# Fitting a minibinder to a VanZ family protein

A surface that is partly oily and partly charged poses two chemical problems at once. Its nonpolar side chains need close-fitting cover, while its charged groups need partners to replace any water that a binder displaces. This site, on a VanZ family protein from an Acidobacteriota bacterium, is such a surface: helices rich in aliphatic and aromatic residues lie beside a cluster of arginines.

The target sequence: MLDSSKTRWLYYWLPPFLWMAMIFYFSTDNFSGENTGSYVEMILKLFYPSAGRELIDWIHFLIRKGAHFTEYAILGTLYYRAFRGDSASRWDTGWAVYSLVGVAVYAVLDEFHQTFTSHRVGSIYDSMIDFSGALSAMIVIRALSYKNSRSD

The starting design, a minibinder of 91 residues: SPERARVRARVRRAVKDFYRSLFDRHLRAGDAAVRYMLRTGDYSPAPQKAAVLHFGLAFLARVFELDEVMVDDIVDALADAELERRRRARQ

A model of the two together, with the target as the first chain:
Amino acid sequence: MLDSSKTRWLYYWLPPFLWMAMIFYFSTDNFSGENTGSYVEMILKLFYPSAGRELIDWIHFLIRKGAHFTEYAILGTLYYRAFRGDSASRWDTGWAVYSLVGVAVYAVLDEFHQTFTSHRVGSIYDSMIDFSGALSAMIVIRALSYKNSRSD
Amino acid sequence: SPERARVRARVRRAVKDFYRSLFDRHLRAGDAAVRYMLRTGDYSPAPQKAAVLHFGLAFLARVFELDEVMVDDIVDALADAELERRRRARQ
Repeated sequence: MLDSSKTRWLYYWLPPFLWMAMIFYFSTDNFSGENTGSYVEMILKLFYPSAGRELIDWIHFLIRKGAHFTEYAILGTLYYRAFRGDSASRWDTGWAVYSLVGVAVYAVLDEFHQTFTSHRVGSIYDSMIDFSGALSAMIVIRALSYKNSRSD
Repeated sequence: SPERARVRARVRRAVKDFYRSLFDRHLRAGDAAVRYMLRTGDYSPAPQKAAVLHFGLAFLARVFELDEVMVDDIVDALADAELERRRRARQ
């Protein structure tokens, strides 16, 4: 029987660690953004053929920041799931705080790694976007738990 | 409420089917990226990242589908919204 504490620990903690590894992998200089940029240009010019380079670049910038936001929203959700574990409660502010701290620490480390490997100065604004992703995830989780505690 | 139970069951099936559909789509996309690399010999970062992303998203779809606490939270919220819509339509 594989119903051990190690199995339960992996069930909750393996997903956020794998997701962190994936974020780390995608932050390397080997990942090209050119394919996403060309898709943005193709799609935008389909609907707005006179779209200039500035608009295309701005939309591509927003998509890239949205991807970062989403990555850390997912990470925050996975942390929350792991901290909650098998608890009977649907919400605990402590779990949300721990999840946000974990995301904040990892986002700062990710920026430090990018600065080191790409010789770029780290940006606190990128870490703020990443944190806002996790915060939004906590807000959604809170809203779902609030509604459900009042249902039936 | 018998109506709530029926609506909830239908919503739960829809939520589970949605996650299973995401799993299937991303699994097939990851497999396609791997097959592309094997067929062409192109092991550049782009197809590698595509495979990793799709397999990762397939994994997450399975994680969320099997997490009954998270599924129940979503299902209850959607079922209650549908019941409210039905109540308003009867007025």

The binder meets the target mainly through its second and third helices and the loop between them. All structures and binding effects here are computed, not measured. Each mutant is compared with its parent, the best design up to that point.

## A46→H, D67→Y and V69→Y

In the binder's loop, D67 lies against target R81 and forms a salt bridge with it. Binder V69, in helix 3, rests on target R84, and A46, in helix 2, grazes target N35. Given these three changes, the binder is predicted to bind far worse.

No reliable pose emerges, so the new contacts are unknown. Losing the carboxylate beside an arginine is a plausible cause, as is crowding by two tyrosines. The starting design remains the parent.

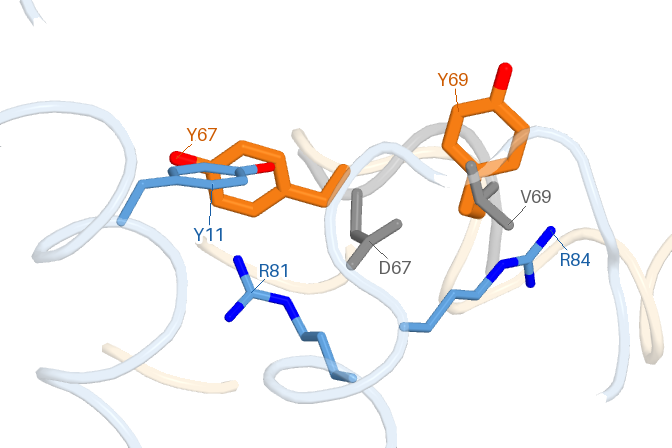
Binder changes V69→Y and D67→Y are overlaid on the parent's pose, with old side chains gray, new ones orange and target Y11, R81 and R84 blue. The close-ups each come from a single predicted structure, whose polar contacts are dashed; the description keeps to bonds found in a majority of the models.

## D67→W

Here only binder D67, the partner of target R81, is replaced. The computed verdict is a large loss.

This mutant also cannot be placed with confidence, so a change at position 67 alone is enough to unsettle the modelled complex. Tryptophan both removes the charge and adds bulk, and either could be responsible. D67 is kept.

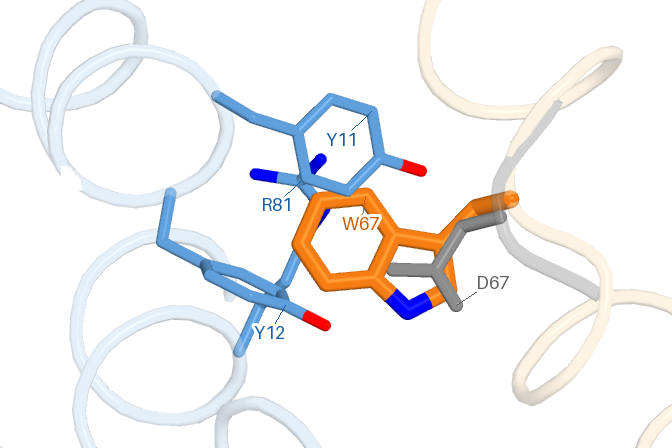
Binder D67→W is overlaid on the parent's pose beside target Y11, Y12 and R81.

## D67→T, D72→R and D76→Q

Three binder aspartates change together: D67 pairs with target R81, D72 brushes target N148, and D76 pairs with target R90 while touching N148. When these changes enter the parent, predicted binding is greatly weakened.

The pose is again uncertain. Threonine is small, which suggests that charge matters here more than bulk: the mutant removes acids and adds an arginine near a positive patch. The loss cannot be assigned to one position, and no change is retained.

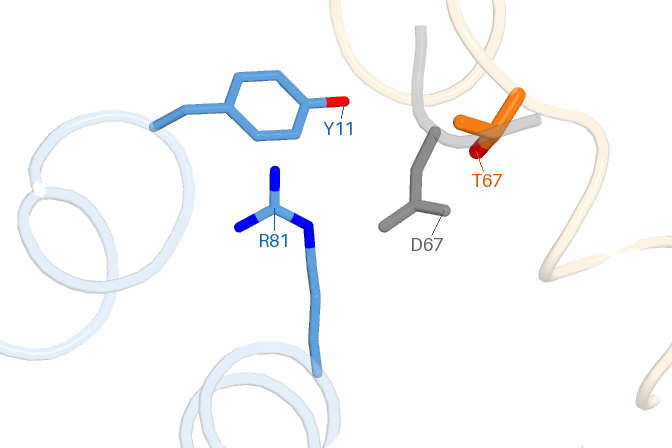
Binder D67→T is superimposed on the parent's pose with target Y11 and R81.

## K49→A, V69→E and D80→S

Binder K49, in helix 2, lies against target F26 and F31. In helix 3, V69 contacts target R84 and D80 hydrogen-bonds to target S151. With the three replacements in place, the binder is expected to fall far short of the parent.

There is no dependable structure to inspect. Alanine may leave bare the aromatic rings that lysine's methylene chain covers, but the other changes could also be at fault. The parent stands.

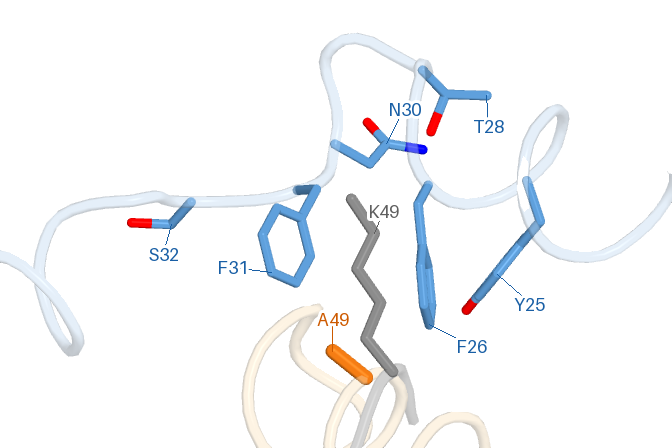
Binder K49→A is laid onto the parent's pose among target Y25, F26, T28, N30, F31 and S32.

## F59→Y

Binder F59, in helix 2, sets its ring against target P15 and L18. Adding a hydroxyl to that ring seems, by prediction, to help binding.

Tyrosine keeps the same partners, as suits an aromatic face on a nonpolar surface. Elsewhere, binder L53 gains contact with target M22, and D76 settles against target R90. Binder V63 leaves target R81, while a hydrogen bond from D73 and a contact from D76 to target N148 disappear. A small shift of the interface may underlie the gain, though the contacts do not clearly explain it. This mutant becomes the parent.

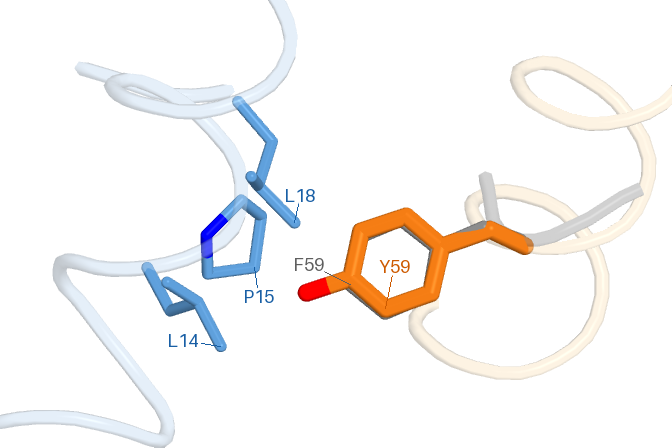
Binder F59→Y is shown with target L14, P15 and L18.

## A46→L

In the new parent, binder A46 rests against target Y39. Evaluated in the model, leucine at this position neither helps nor hurts binding.

L46 touches the same tyrosine, and binder Q48 loses contact with target F31. The larger side chain finds no new partner, which may be why it adds nothing. Alanine stays.

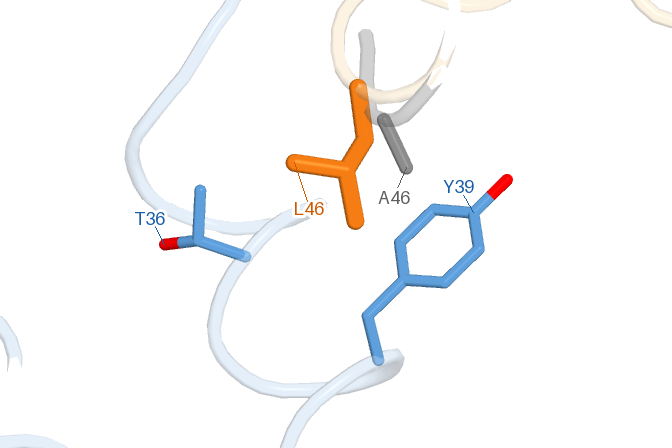
Binder A46→L is shown with target T36 and Y39.

## G56→L, L66→A and D73→S

In binder helix 2, G56 scarcely reaches target W19, and L66 has a backbone hydrogen bond with target Y11. In helix 3, D73 forms salt bridges with target R84 and R90 and a backbone hydrogen bond with target N148. If the binder receives all three changes, it is expected to bind better.

L56 now covers target L18, W19 and M22, A66 only skims target Y11, and S73 lies against target L144. Binder D67 switches its salt bridge from target R81 to R84. Binder V63 and V69 gain contact with target R81 and R90 respectively, while V52 loses target M22 and M70 loses target R81. Filling the nonpolar space beside a glycine is an attractive explanation, but the rearrangement around the arginines could matter as much. All three changes are carried forward, along with Y59.

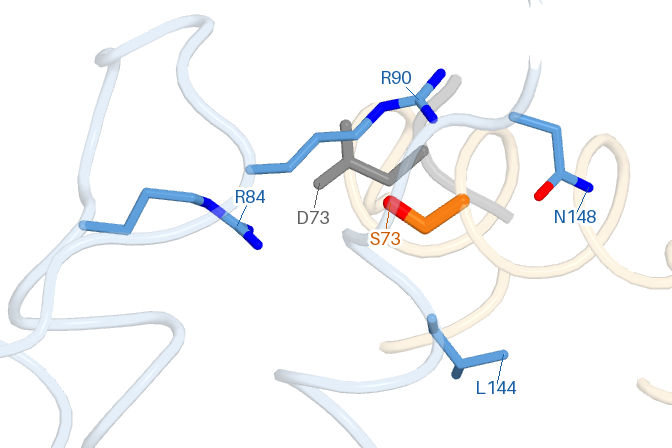
Binder D73→S is shown with target R84, R90, L144 and N148.

## R4→E, P45→A and V69→I

Binder R4, in helix 1, has only a glancing contact with target D152. P45, in helix 2, sits against target N30, and V69 against target R84 and R90. The predicted verdict is neutral.

E4 has no lasting contact, A45 largely withdraws from target N30, and I69 keeps both arginines. Isoleucine apparently does the same work as valine, and the proline contact looks dispensable. The parent is unchanged.

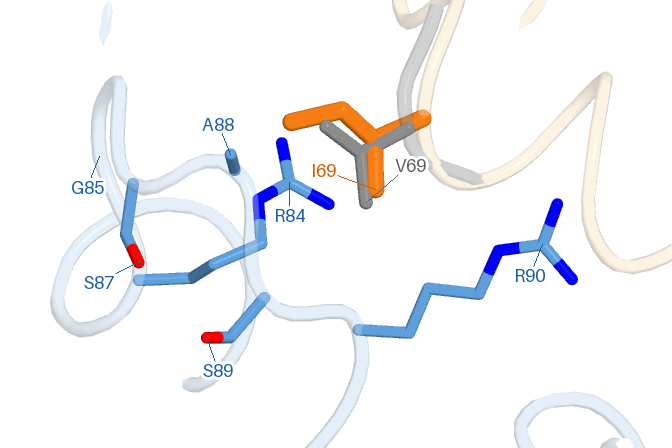
Binder V69→I is shown with target R84, G85, S87, A88, S89 and R90.

## A46→T, L56→S and D80→G

Binder A46 lightly touches target Y39, L56 spans target L18, W19 and M22, and D80 now hydrogen-bonds to target N148. When the three changes are introduced, modelled binding is essentially unchanged.

T46 remains marginal, S56 keeps only target W19, and G80 makes no stable contact. Binder L53 loses target M22, V69 gains target A88, and S73 gains target R90, which binder R8 also approaches despite its like charge. Unless the changes offset one another, leucine's bulk at position 56 is not essential and may not explain the earlier gain. The parent is retained.

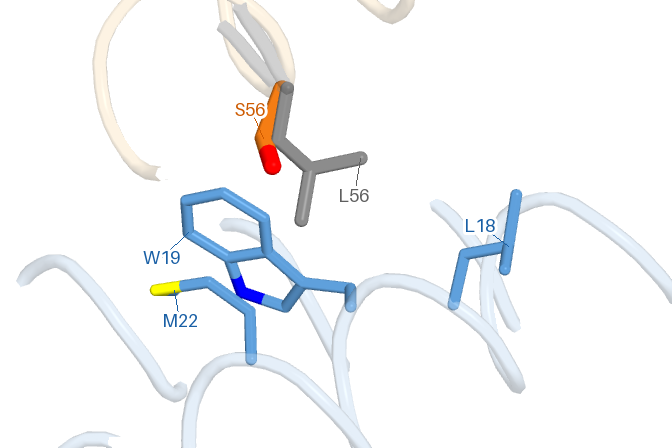
Binder L56→S is shown with target L18, W19 and M22.

## R4→F

Binder R4, just within reach of target D152, becomes an aromatic residue. With phenylalanine in place, the binder is predicted to match the parent.

F4 finds no steady partner, suggesting that this position lies outside the working interface. The change is not kept.

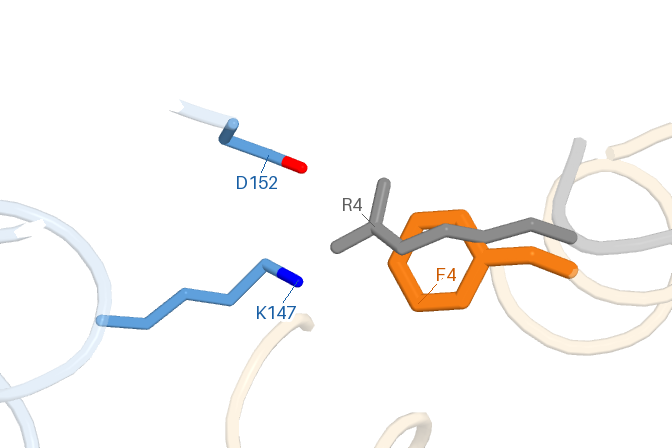
Binder R4→F is shown with target K147 and D152.

## L56→V, I74→L and D80→N

Binder L56 covers the patch around target W19. In helix 3, I74 grazes target L144 and D80 hydrogen-bonds to target N148. Together, these changes seem not to matter for computed binding.

V56 keeps leucine's partners, L74 fits against target L144, and N80 hardly meets N148. Binder D67 regains its salt bridge with target R81, M70 trades target I141 for R81, and V52 loses target Y25. Small gains and losses may cancel, and the parent stays.

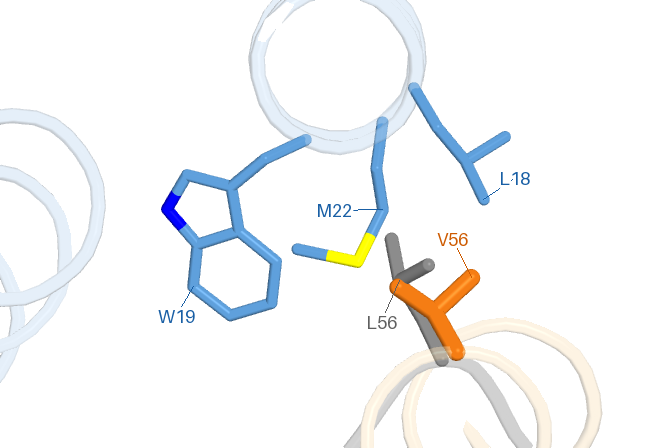
Binder L56→V is shown with target L18, W19 and M22.

## L56→I

Binder L56, against target L18, W19 and M22, is exchanged for its β-branched isomer. On evaluation, the change neither raises nor lowers predicted binding.

I56 reaches the same residues, and binder R8 comes close to the like-charged target R90. The patch appears indifferent to where the side chain branches. Leucine is retained.

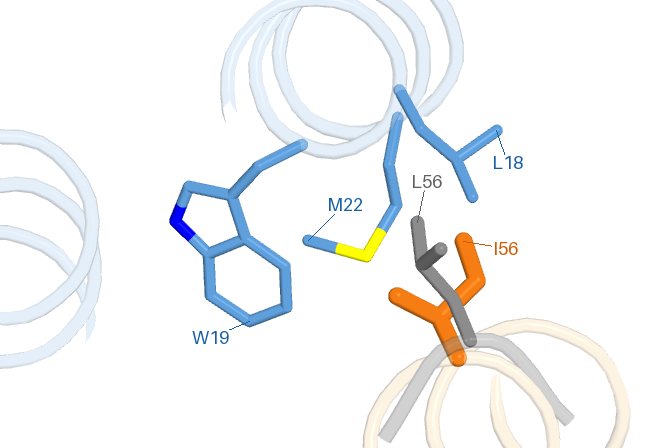
Binder L56→I is shown with target L18, W19 and M22.

## D17→A, D31→L and V63→T

Binder D17 and D31, in helix 1, have no persistent contact with the target, whereas V63, in helix 2, touches target P15 and R81. Given these changes, the binder is expected to bind no differently.

A17 and L31 stay unengaged, T63 preserves valine's contacts, and binder R8 again nears target R90. Threonine resembles valine in shape, and its hydroxyl is probably tolerable where nonpolar and charged surfaces meet. None of the changes is adopted.

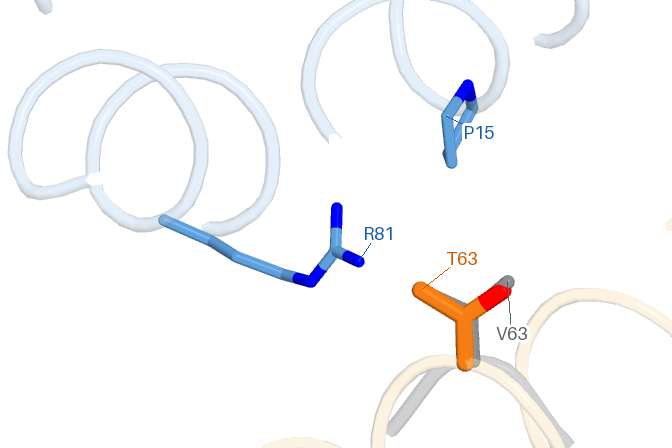
Binder V63→T is shown with target P15 and R81.

## R10→A, D24→Y and S73→N

Binder R10 and D24, in helix 1, lack steady target partners, while S73 rests on target L144. The computed verdict is neither gain nor loss.

A10 and Y24 likewise find no partners. N73 hydrogen-bonds to target R90 and touches target S145. Binder D67 recovers its pairing with target R81, M70 moves from target I141 to R81, and V69 loses target R90. The new hydrogen bond may simply replace contacts of similar worth. The parent is kept.

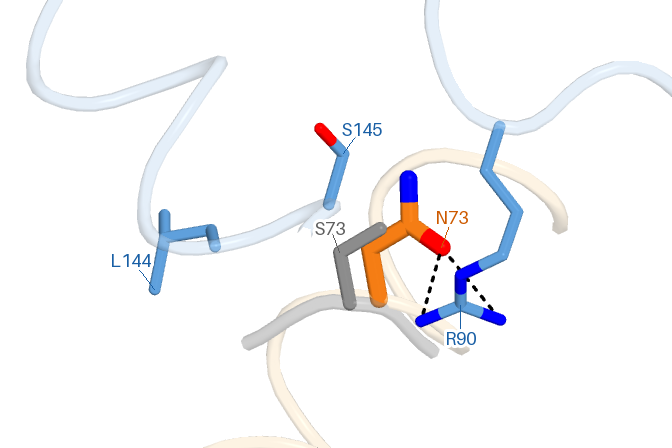
Binder S73→N is shown with target R90, L144 and S145.

## Q48→N

Binder Q48, in helix 2, only brushes target Y25 in this parent. With the shorter amide in place, the binder equals the parent in predicted binding.

N48 touches the tyrosine just as faintly, so there is probably little to lose by shortening the side chain. Glutamine stays.

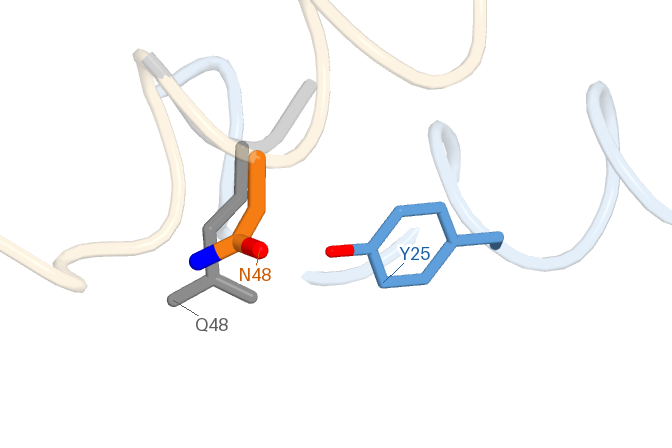
Binder Q48→N is shown with target Y25.

## A46→Q

Binder A46, at the edge of target Y39, gives way to a longer polar side chain. In the model, this seems to make no difference to binding.

Q46 reaches target N35, and binder R8 lies near the similarly charged target R90. A contact at the rim probably offers glutamine little more than water does. The change is not carried forward.

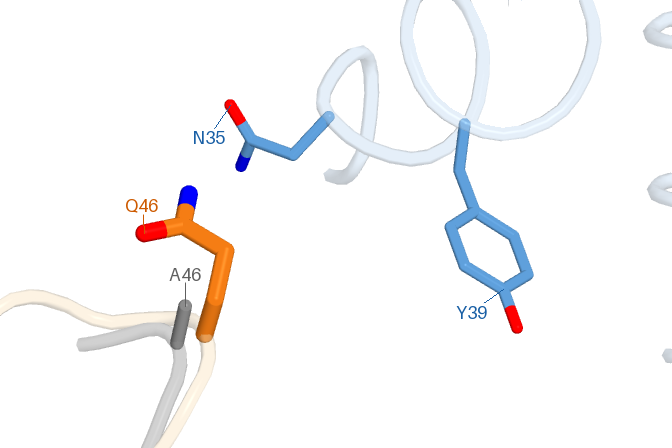
Binder A46→Q is shown with target N35 and Y39.

## The resulting design and what the site favors

The best design carries F59→Y, G56→L, L66→A and D73→S. It has a confidently modelled interface and is predicted to bind far better than the starting design.

Its sequence: SPERARVRARVRRAVKDFYRSLFDRHLRAGDAAVRYMLRTGDYSPAPQKAAVLHFLLAYLARVFEADEVMVDSIVDALADAELERRRRARQ

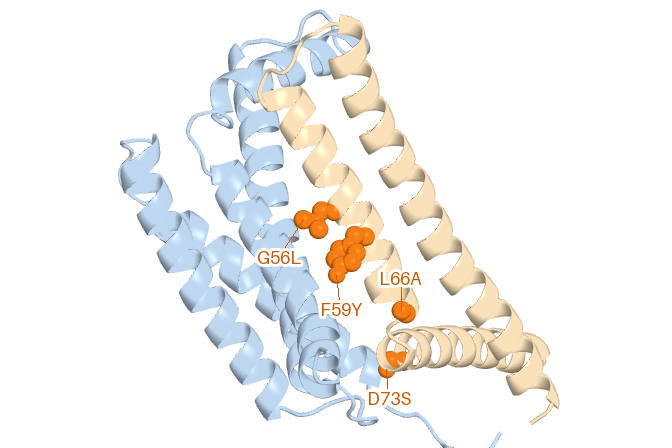
The final complex shows the target in pale blue and the binder in pale orange, with side chains that differ from the start as orange spheres.

The predictions favor a largely nonpolar face on binder helix 2. V52, L53, L56, L57, Y59, L60, V63 and F64 cover target P15, L18, W19, M22, Y25, F26, T77 and L78, although only positions 56, 59 and 63 of this set are varied. Tyrosine over phenylalanine at 59 is the one gain traced to a single change. Position 56 accepts leucine or isoleucine and, alongside other changes, valine or even serine, while 63 accepts valine or threonine. L56, A66 and S73 are supported only as a group.

Against target R81, R84 and R90, the predictions favor keeping aspartate at binder position 67 and, less certainly, at 76. They accommodate valine or isoleucine at 69 and a small neutral polar residue, serine or asparagine, at 73. They argue against a bulky aromatic at 67 and against stripping acids from this region. Binder K49, over target F26 and F31, is prudent to keep, though its role is not isolated. The changes tried in helix 1 and at rim positions 45, 46 and 48 offer no predicted gain.